Side-chain replacements in an antibody Fv modelled against a DUF7296 protein

The target was a DUF7296 domain-containing protein from Bacillales.

Target sequence: MSLKYYTAHQNNSGGYFIQNNDVRETVIIQANNVEDALKKLEMITEDYSEYCPCCGERWSEYWDDEDGTEQPMIYGENVYETSPTMFRESAIIYHADGRKEIVVHESKGDI

Starting Fv, with heavy (HC) and light (LC) chains each numbered sequentially: VH: QVQLQQSGPELVKPGVSVKISCKASGYTFTDYSTYWVKQRPGQGLEWIGWISPRDGETKYNEKFKGKATLTADTSSSTASMQLSSLTSEDSAVYFCARVGLNEKPYWGQGTSVTVSS VL: DIVLTQSPASLAVSLGQRATISCRASESYKLLSSPPVNWYQQKPGQPPKLLIYRNDKLESGIPARFSGSGSRTDFTLTINPVEADDVATYYCQQAPNGGSTFGSGTKLEIK

The two are predicted to dock like this:
Amino acid sequence: MSLKYYTAHQNNSGGYFIQNNDVRETVIIQANNVEDALKKLEMITEDYSEYCPCCGERWSEYWDDEDGTEQPMIYGENVYETSPTMFRESAIIYHADGRKEIVVHESKGDI
Amino acid sequence: QVQLQQSGPELVKPGVSVKISCKASGYTFTDYSTYWVKQRPGQGLEWIGWISPRDGETKYNEKFKGKATLTADTSSSTASMQLSSLTSEDSAVYFCARVGLNEKPYWGQGTSVTVSS
Amino acid sequence: DIVLTQSPASLAVSLGQRATISCRASESYKLLSSPPVNWYQQKPGQPPKLLIYRNDKLESGIPARFSGSGSRTDFTLTINPVEADDVATYYCQQAPNGGSTFGSGTKLEIK
Repeated sequence: MSLKYYTAHQNNSGGYFIQNNDVRETVIIQANNVEDALKKLEMITEDYSEYCPCCGERWSEYWDDEDGTEQPMIYGENVYETSPTMFRESAIIYHADGRKEIVVHESKGDI
Repeated sequence: QVQLQQSGPELVKPGVSVKISCKASGYTFTDYSTYWVKQRPGQGLEWIGWISPRDGETKYNEKFKGKATLTADTSSSTASMQLSSLTSEDSAVYFCARVGLNEKPYWGQGTSVTVSS
Repeated sequence: DIVLTQSPASLAVSLGQRATISCRASESYKLLSSPPVNWYQQKPGQPPKLLIYRNDKLESGIPARFSGSGSRTDFTLTINPVEADDVATYYCQQAPNGGSTFGSGTKLEIK
């Protein structure tokens, strides 16, 4: 078995994102397989799970890549090279060794 | 308490644009998304899109990209939908709703748009 | 894109009997879990009214004769017993990945 990264997102359909030391707009989990990643995600998001009947769950039901990636990625782009979008500015990585790493995306030339 | 007051009926000619407003009261406008649906006479519901007034993010049903434009004005607590290049297919009732996490939706009364040559 | 197919398109039921409405979701892409289904009632000239959310949760103020069941791609709304006030069109709905889609609708009539 090899460790891979699994990327999950908050939906903005409910009107806002939760951003703190546990969760960001994007949560990336290093795990042996997608089933273990889901268990970790459920534990991480347990206190932040919310539902909107018209707009769905706070957490998207889709991983970016259900097979996982060799590096921490957001929609096929390396997390460390991702620029902020108008709506999404940060990610948090839960490494398999227990480290939590917050990545704040930097806009080049944006003041 | 929570209320969404939509603008009145529109009778318009093909090819023009129309703007439907949805004025919110009884809640903090920037804490909730505004959700839009279309319903043609005798037909089912179609989701158009939603807008988050906090940051202006939108998501559209692909069928309505280029047809509908969603905006929000936080100073007046008003969400709006502009429908462009109207055709008879755009004749429908349009509903807005306040949607939010752990909340039931609260709907506006509907706005009828009739496109007539 | 996910398509929700309801059956039947219309249904005539005697007062006091059971009505059963089915909703089937297509799978156009792999999901981590099946999105839950919500059920709405709509009477002519009115906006939709939420009855059931997250497959089987009864919304506040909705009579217990409405119930929902199902999982994955097959979902059911049950009305038992049917009353005259239940004449309406019923829609299933899902909100996967922050989007939304409605079923085709089922008209309920009293025979």

All structures were computed, and the effect of each replacement was inferred from a prediction of the interface rather than measured.

Trial 1. With HC D31→Y, HC L101→W and LC Y29→Q, the modelled interface improved. In CDR-H3, the leucine had lain against target G14, E50, Y51 and R58. The larger tryptophan kept these contacts, reached target N11, Y16, C52 and E57, and hydrogen-bonded to the Y16 backbone. HC position 31 remained peripheral, and LC Q29 lost the tyrosine's contact with target Y62. The indole, a broad ring with a hydrogen-bond donor, was the likeliest source of the gain, although it was not tested alone. All three replacements entered the baseline.

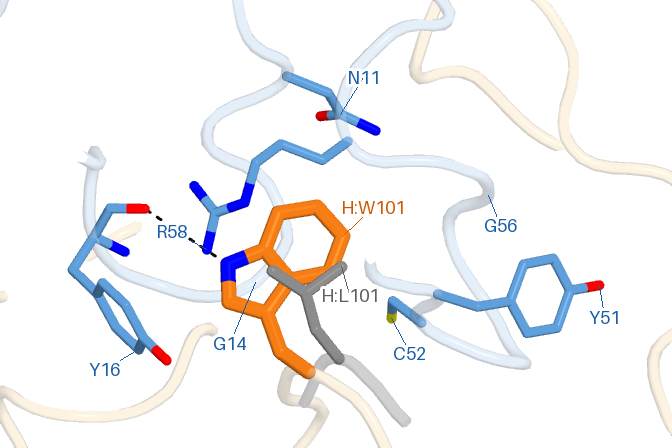
HC L101→W among target N11, G14, Y16, Y51, C52 and R58, with the old side chain gray, the new one orange and target residues blue. These views use one predicted model apiece and draw its polar contacts as dashes; only those that persist from model to model count as bonds in the text.

Trial 2. HC W50→S with LC N38→L was predicted to impair binding severely. Serine in CDR-H2 could not replace the tryptophan's cover of target N12 and S13. In CDR-L1, leucine still met target P53 but lacked the amide that had hydrogen-bonded to target Y51 and the P53 backbone. Either loss could have been responsible, and the baseline was kept.

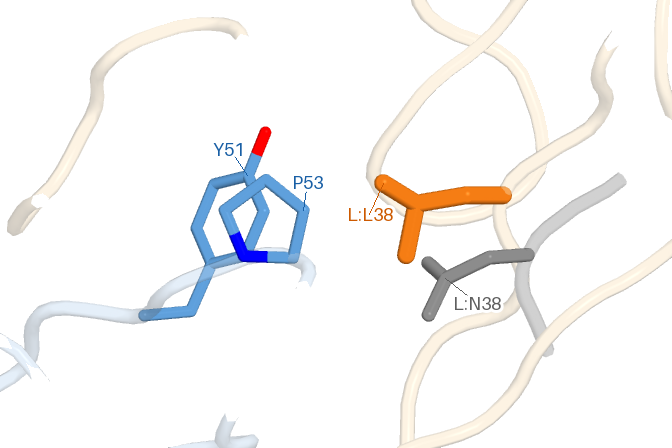
LC N38→L beside target Y51 and P53.

Trial 3. The modelled interaction became much weaker with HC Y35→R and LC L32→I, and both were discarded. Arginine in CDR-H1 reproduced the tyrosine's contacts with target C54 and C55, including the hydrogen bond to the C54 backbone. Isoleucine kept target L38 but lost V34. These small differences did not explain the decline, though a charge beside the largely nonpolar cysteines may have been costly.

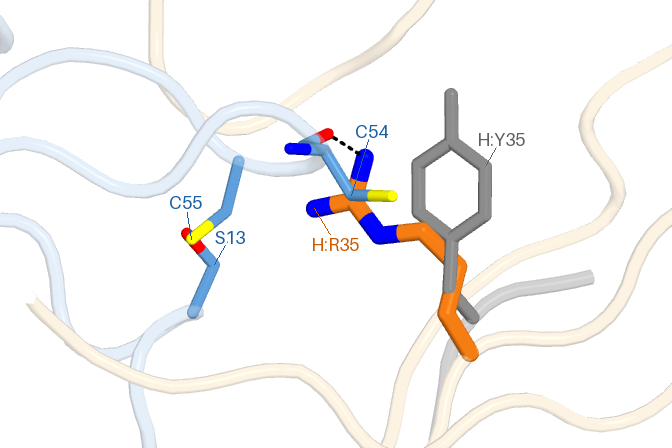
HC Y35→R near target S13, C54 and C55.

Trial 4. A variant carrying HC E57→M, LC Y53→P and LC G98→N was expected to be a weaker binder. Methionine gave up the glutamate's hydrogen bond to target N12, salt bridge to R88 and contact with F87. Proline removed a framework ring from target Y51. The asparagine in CDR-L3 gained hydrogen bonds to target N11 and E61, which apparently did not compensate. None was retained.

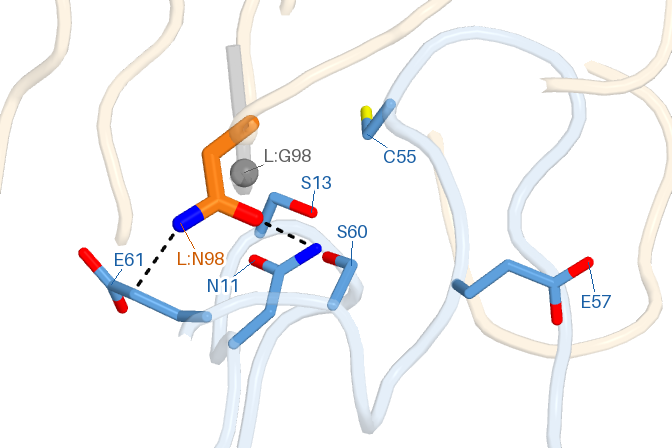
LC G98→N near target N11, S13, C55, S60 and E61.

Trial 5. HC Y32→W and LC G98→R were predicted to destabilize the complex markedly and were not adopted. Both original residues had only grazed the target, and neither larger side chain found a firm contact. Elsewhere, HC Y35 lost its hydrogen bond to the target C54 backbone and its contact with C55, suggesting that the added bulk disturbed neighboring interactions.

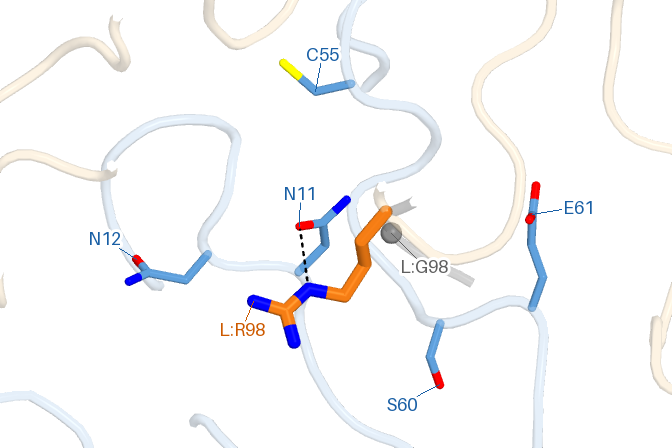
LC G98→R near target N11, N12, C55, S60 and E61.

Trial 6. LC K30→R alone made the modelled interaction stronger and joined the baseline. The lysine in CDR-L1 had made marginal contact with target E66, and arginine lay loosely near both E61 and E66. Its broader charged group may have suited this acidic edge, although no salt bridge appeared. The gain could also have been indirect, since LC Y40 now met target C54, LC Y53 met P53, and HC E57 met N12 more closely.

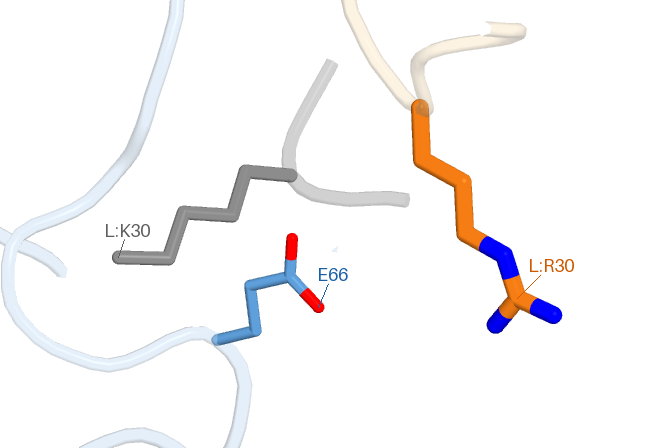
LC K30→R near target E66, with the old binder superposed on the new pose.

Trial 7. On combining HC Y32→T, HC E57→D and LC L32→V, the modelled interface deteriorated. Aspartate kept the hydrogen bond to target N12 but lost the salt bridge to R88. Threonine remained peripheral, and valine still touched target L38. HC S33 and HC S52 also lost hydrogen bonds to the target backbone at N12 and G15. The cause could not be assigned to one replacement, and the baseline stood.

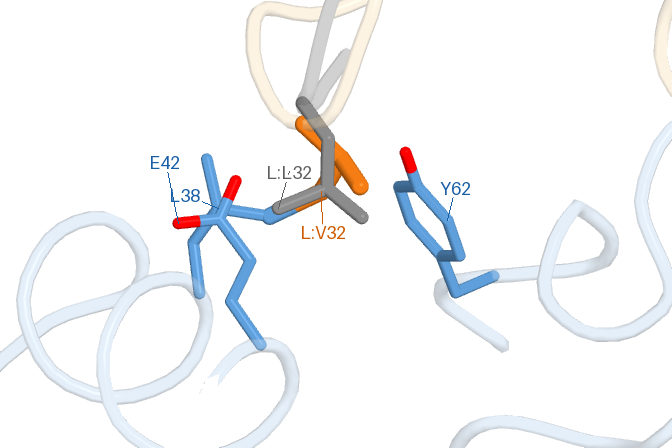
LC L32→V near target L38, E42 and Y62.

Trial 8. HC Y31→D, a return to the starting residue, together with HC E57→D was predicted to improve binding. HC position 31 stayed at the margin of target G14 to Y16. The shorter acid at HC position 57 again gave up target R88, but it kept the N12 hydrogen bond and now lay against F87. LC L32 gained contact with target W63, and LC N97 a hydrogen bond to S60. The salt bridge thus appeared dispensable, and the decline in trial 7 more likely involved the accompanying replacements. This variant became the baseline.

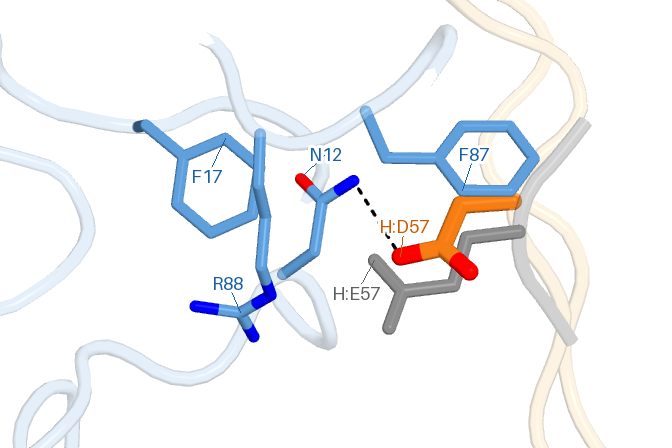
HC E57→D near target N12, F17, F87 and R88.

Trial 9. The single replacement HC P105→L gave what was expected to be a far weaker binder, and it was rejected. The proline in CDR-H3 had rested against target C54. The variant could not be placed reliably on the target, so its contacts were unknown. Leucine may have crowded the cysteine or removed a backbone constraint that shaped the loop.

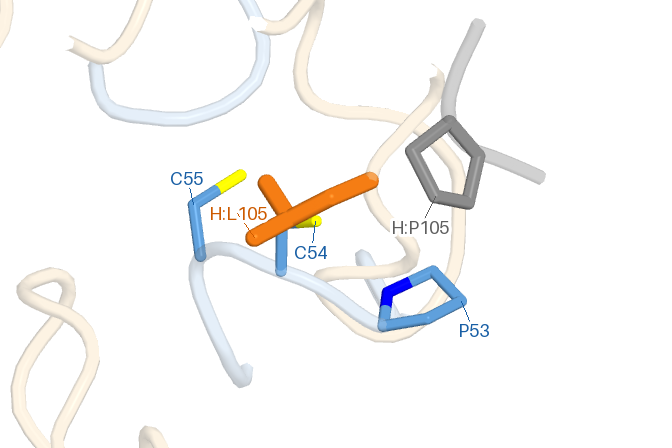
HC P105→L near target P53, C54 and C55, with the variant superposed on the baseline pose.

Trial 10. HC S33→V, LC L31→S and LC P36→L weakened the modelled interaction and were dropped. Valine touched target S13 and G14 but had no hydroxyl to maintain the hydrogen bonds to the S13 and G15 backbone. LC L36 lost the proline's contact with target Y51. LC S31 traded contact with target Y62 for hydrogen bonds to E61, W63 and E66, polar gains that did not rescue the combination.

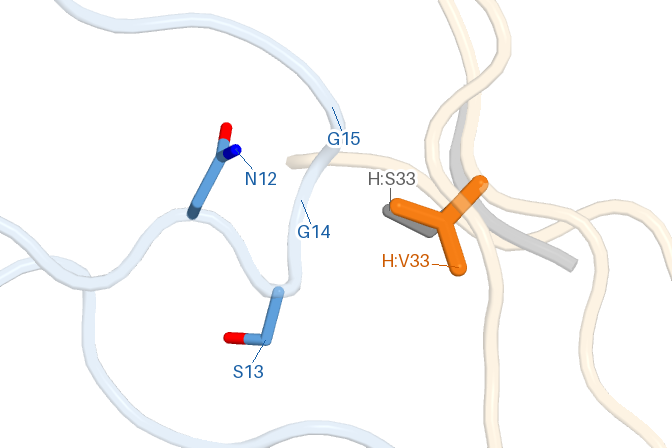
HC S33→V beside target N12, S13, G14 and G15.

Trial 11. With HC D57→A, LC L32→M and LC S100→G, the complex was predicted to be less stable. Methionine kept the leucine's contacts with target E61 to W63 and extended to A8, L38 and L41. Alanine, however, lost the hydrogen bond to target N12 and the contact with F87, and glycine lost a faint contact with C54. As in trial 4, removing the acid at HC position 57 accompanied a decline, though not in isolation. The baseline was unchanged.

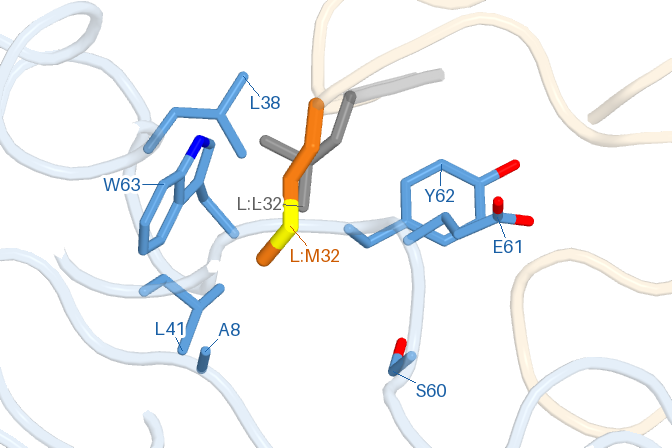
LC L32→M among target A8, L38, L41, E61, Y62 and W63.

Trial 12. The modelled interface deteriorated sharply after HC R54→Q, LC S28→R and LC Y53→H, so none was kept. Glutamine only skimmed target Y16, against which the longer arginine had rested. Histidine retained target Y51 but not P53, and LC R28 found no stable partner. LC R30 and LC L32 also lost target Y62 and W63, respectively. Reduced cover of several target rings plausibly contributed.

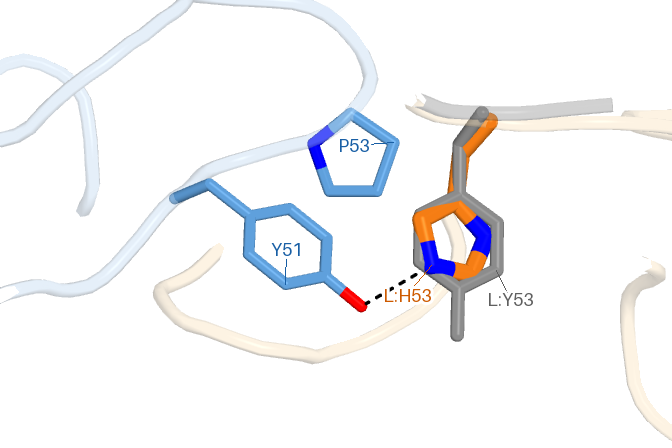
LC Y53→H beside target Y51 and P53.

Trial 13. HC S52→D with HC N102→P was predicted to impair binding greatly and was set aside. No reliable arrangement of the complex emerged. The serine had hydrogen-bonded to the target G15 backbone, and the asparagine had bonded to the Y51 backbone through both its main chain and side chain. Proline lacks a backbone NH and a polar side chain, while aspartate added charge near HC D55 and D57. Either could have been disruptive.

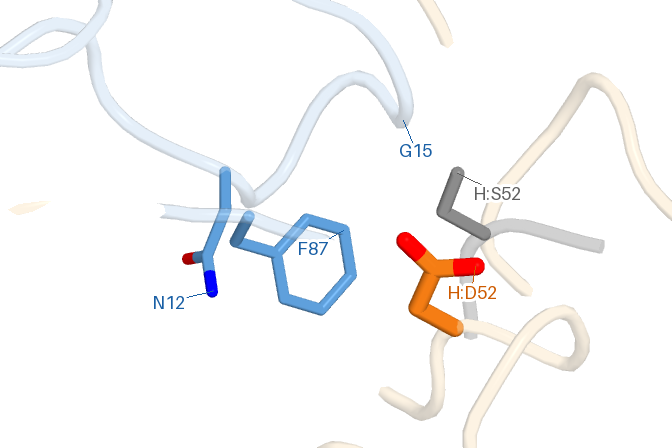
HC S52→D near target N12, G15 and F87.

Trial 14. LC A95→I by itself made the modelled interaction weaker. The alanine in CDR-L3 had touched target C55, whereas isoleucine also reached C54 and G56. The additional contact brought no benefit, probably because the branched side chain crowded this cysteine-rich loop. Alanine was retained.

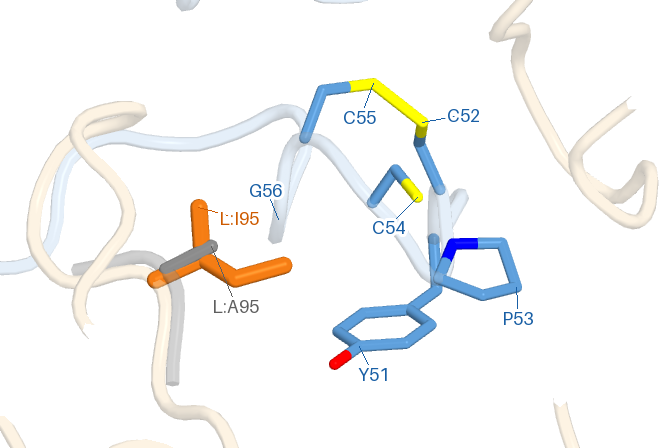
LC A95→I beside target C54, C55 and G56.

Trial 15. A design with HC W101→F, HC N102→D and LC G99→R was expected to bind more weakly and did not replace the baseline. Phenylalanine preserved much of the tryptophan's footprint but lost target N11 and Y16, including the backbone hydrogen bond. Aspartate kept the bonds to the target Y51 backbone but placed a negative charge beside E50. LC R99 made no lasting contact. The smaller ring and the charge repulsion were both plausible causes.

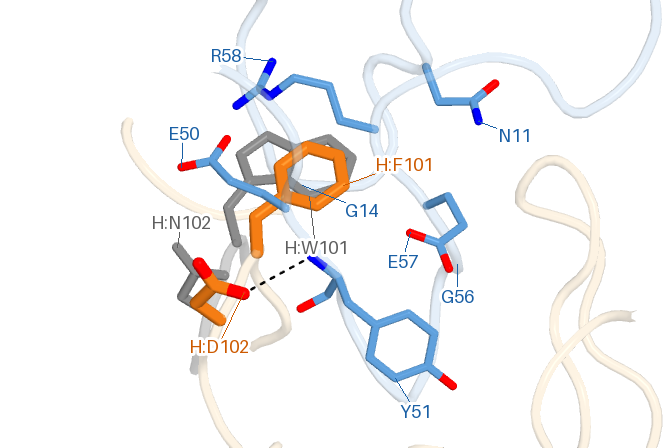
HC W101→F and HC N102→D near target N11, G14, E50, Y51, E57 and R58.

Trial 16. LC L31→F with LC A95→S left the modelled interface about the same. Phenylalanine kept target Y62 and added W63 and E66. Serine kept target C55 and hydrogen-bonded to the C54 and C55 backbone. Its apparent tolerance fitted a preference for small residues at LC position 95, although opposing effects could have cancelled. Neither replacement was carried forward.

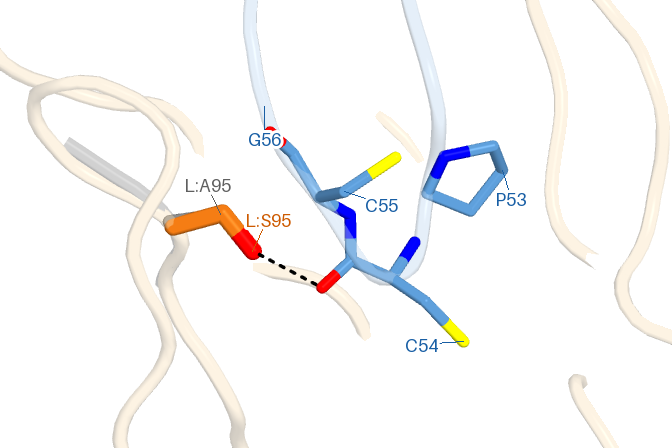
LC A95→S beside target P53, C54, C55 and G56.

Trial 17. Together, HC D55→F, HC W101→S and HC E103→I were predicted to destabilize the complex severely, and they were rejected. The position of the Fv became too uncertain to assign contacts. The replacements removed the carboxylate that had hydrogen-bonded to target N12 and the indole that had bridged several target loops. HC E103 had only brushed target Y51 and P53, making the other two changes the likelier causes.

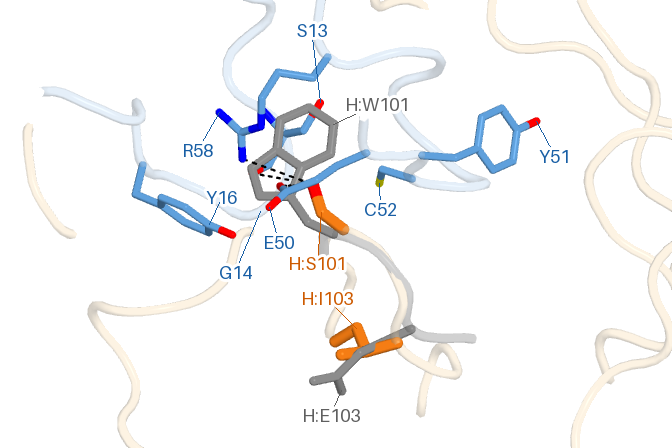
HC W101→S and HC E103→I near target G14, Y16, E50, Y51, C52 and R58.

Trial 18. With HC W101→T alone, the modelled interaction became far weaker, and the tryptophan was kept. Threonine touched and hydrogen-bonded to target E50 but lost every other contact of the indole. HC N102 also lost its side-chain bond to the target Y51 backbone, and HC S33 its bond to the G15 backbone. This isolated replacement indicated that a large side chain here both filled the site and supported neighboring interactions.

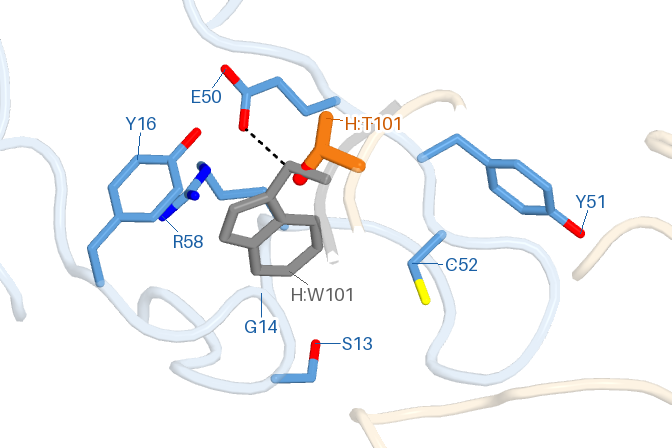
HC W101→T near target G14, Y16, E50, Y51, C52 and R58.

The best design overall came from trial 8 and was expected to be a much stronger binder than the starting Fv. It carried HC E57→D, HC L101→W, LC Y29→Q and LC K30→R.

Final sequence: VH: QVQLQQSGPELVKPGVSVKISCKASGYTFTDYSTYWVKQRPGQGLEWIGWISPRDGDTKYNEKFKGKATLTADTSSSTASMQLSSLTSEDSAVYFCARVGWNEKPYWGQGTSVTVSS VL: DIVLTQSPASLAVSLGQRATISCRASESQRLLSSPPVNWYQQKPGQPPKLLIYRNDKLESGIPARFSGSGSRTDFTLTINPVEADDVATYYCQQAPNGGSTFGSGTKLEIK

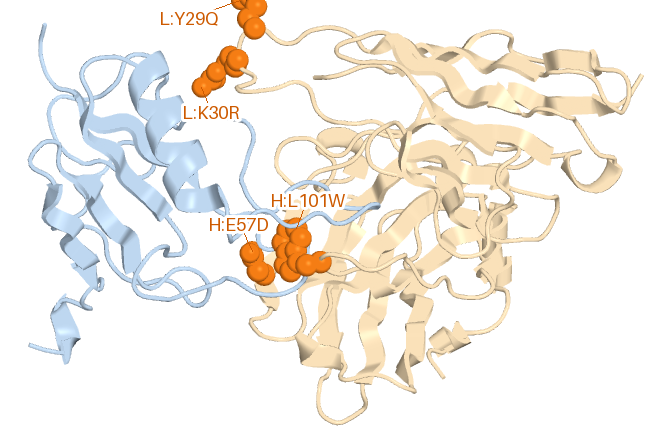
The final complex, with the target pale blue, the Fv pale orange and side chains that differ from the start as orange spheres.

The predictions favored a large aromatic residue, preferably tryptophan, at HC position 101, between target N11 to Y16 and E50 to R58. Beside it, they favored a neutral asparagine at HC position 102, bonding to the target Y51 backbone. Around target C52 to C55, single replacements supported proline at HC position 105 and a small residue at LC position 95. At the acidic edge near target E61 and E66, arginine was preferred to lysine at LC position 30.

Other preferences rested on combined replacements and were less certain. The target N12 to Y16 loop was best served by small hydroxyls at HC S33 and S52, acids at HC D55 and D57, and the large side chains of HC W50 and R54. Target Y51 to C54 suited the rings of HC Y35, LC P36 and LC Y53 and the amide of LC N38. Target Y62 and W63 were covered by nonpolar residues at LC positions 31 and 32.

The models argued against shrinking HC W101, adding bulk or charge against the target cysteines, placing an acid beside target E50, and removing hydrogen bonds to target N12 or the loop backbones. Additional contacts alone did not reliably improve predicted binding.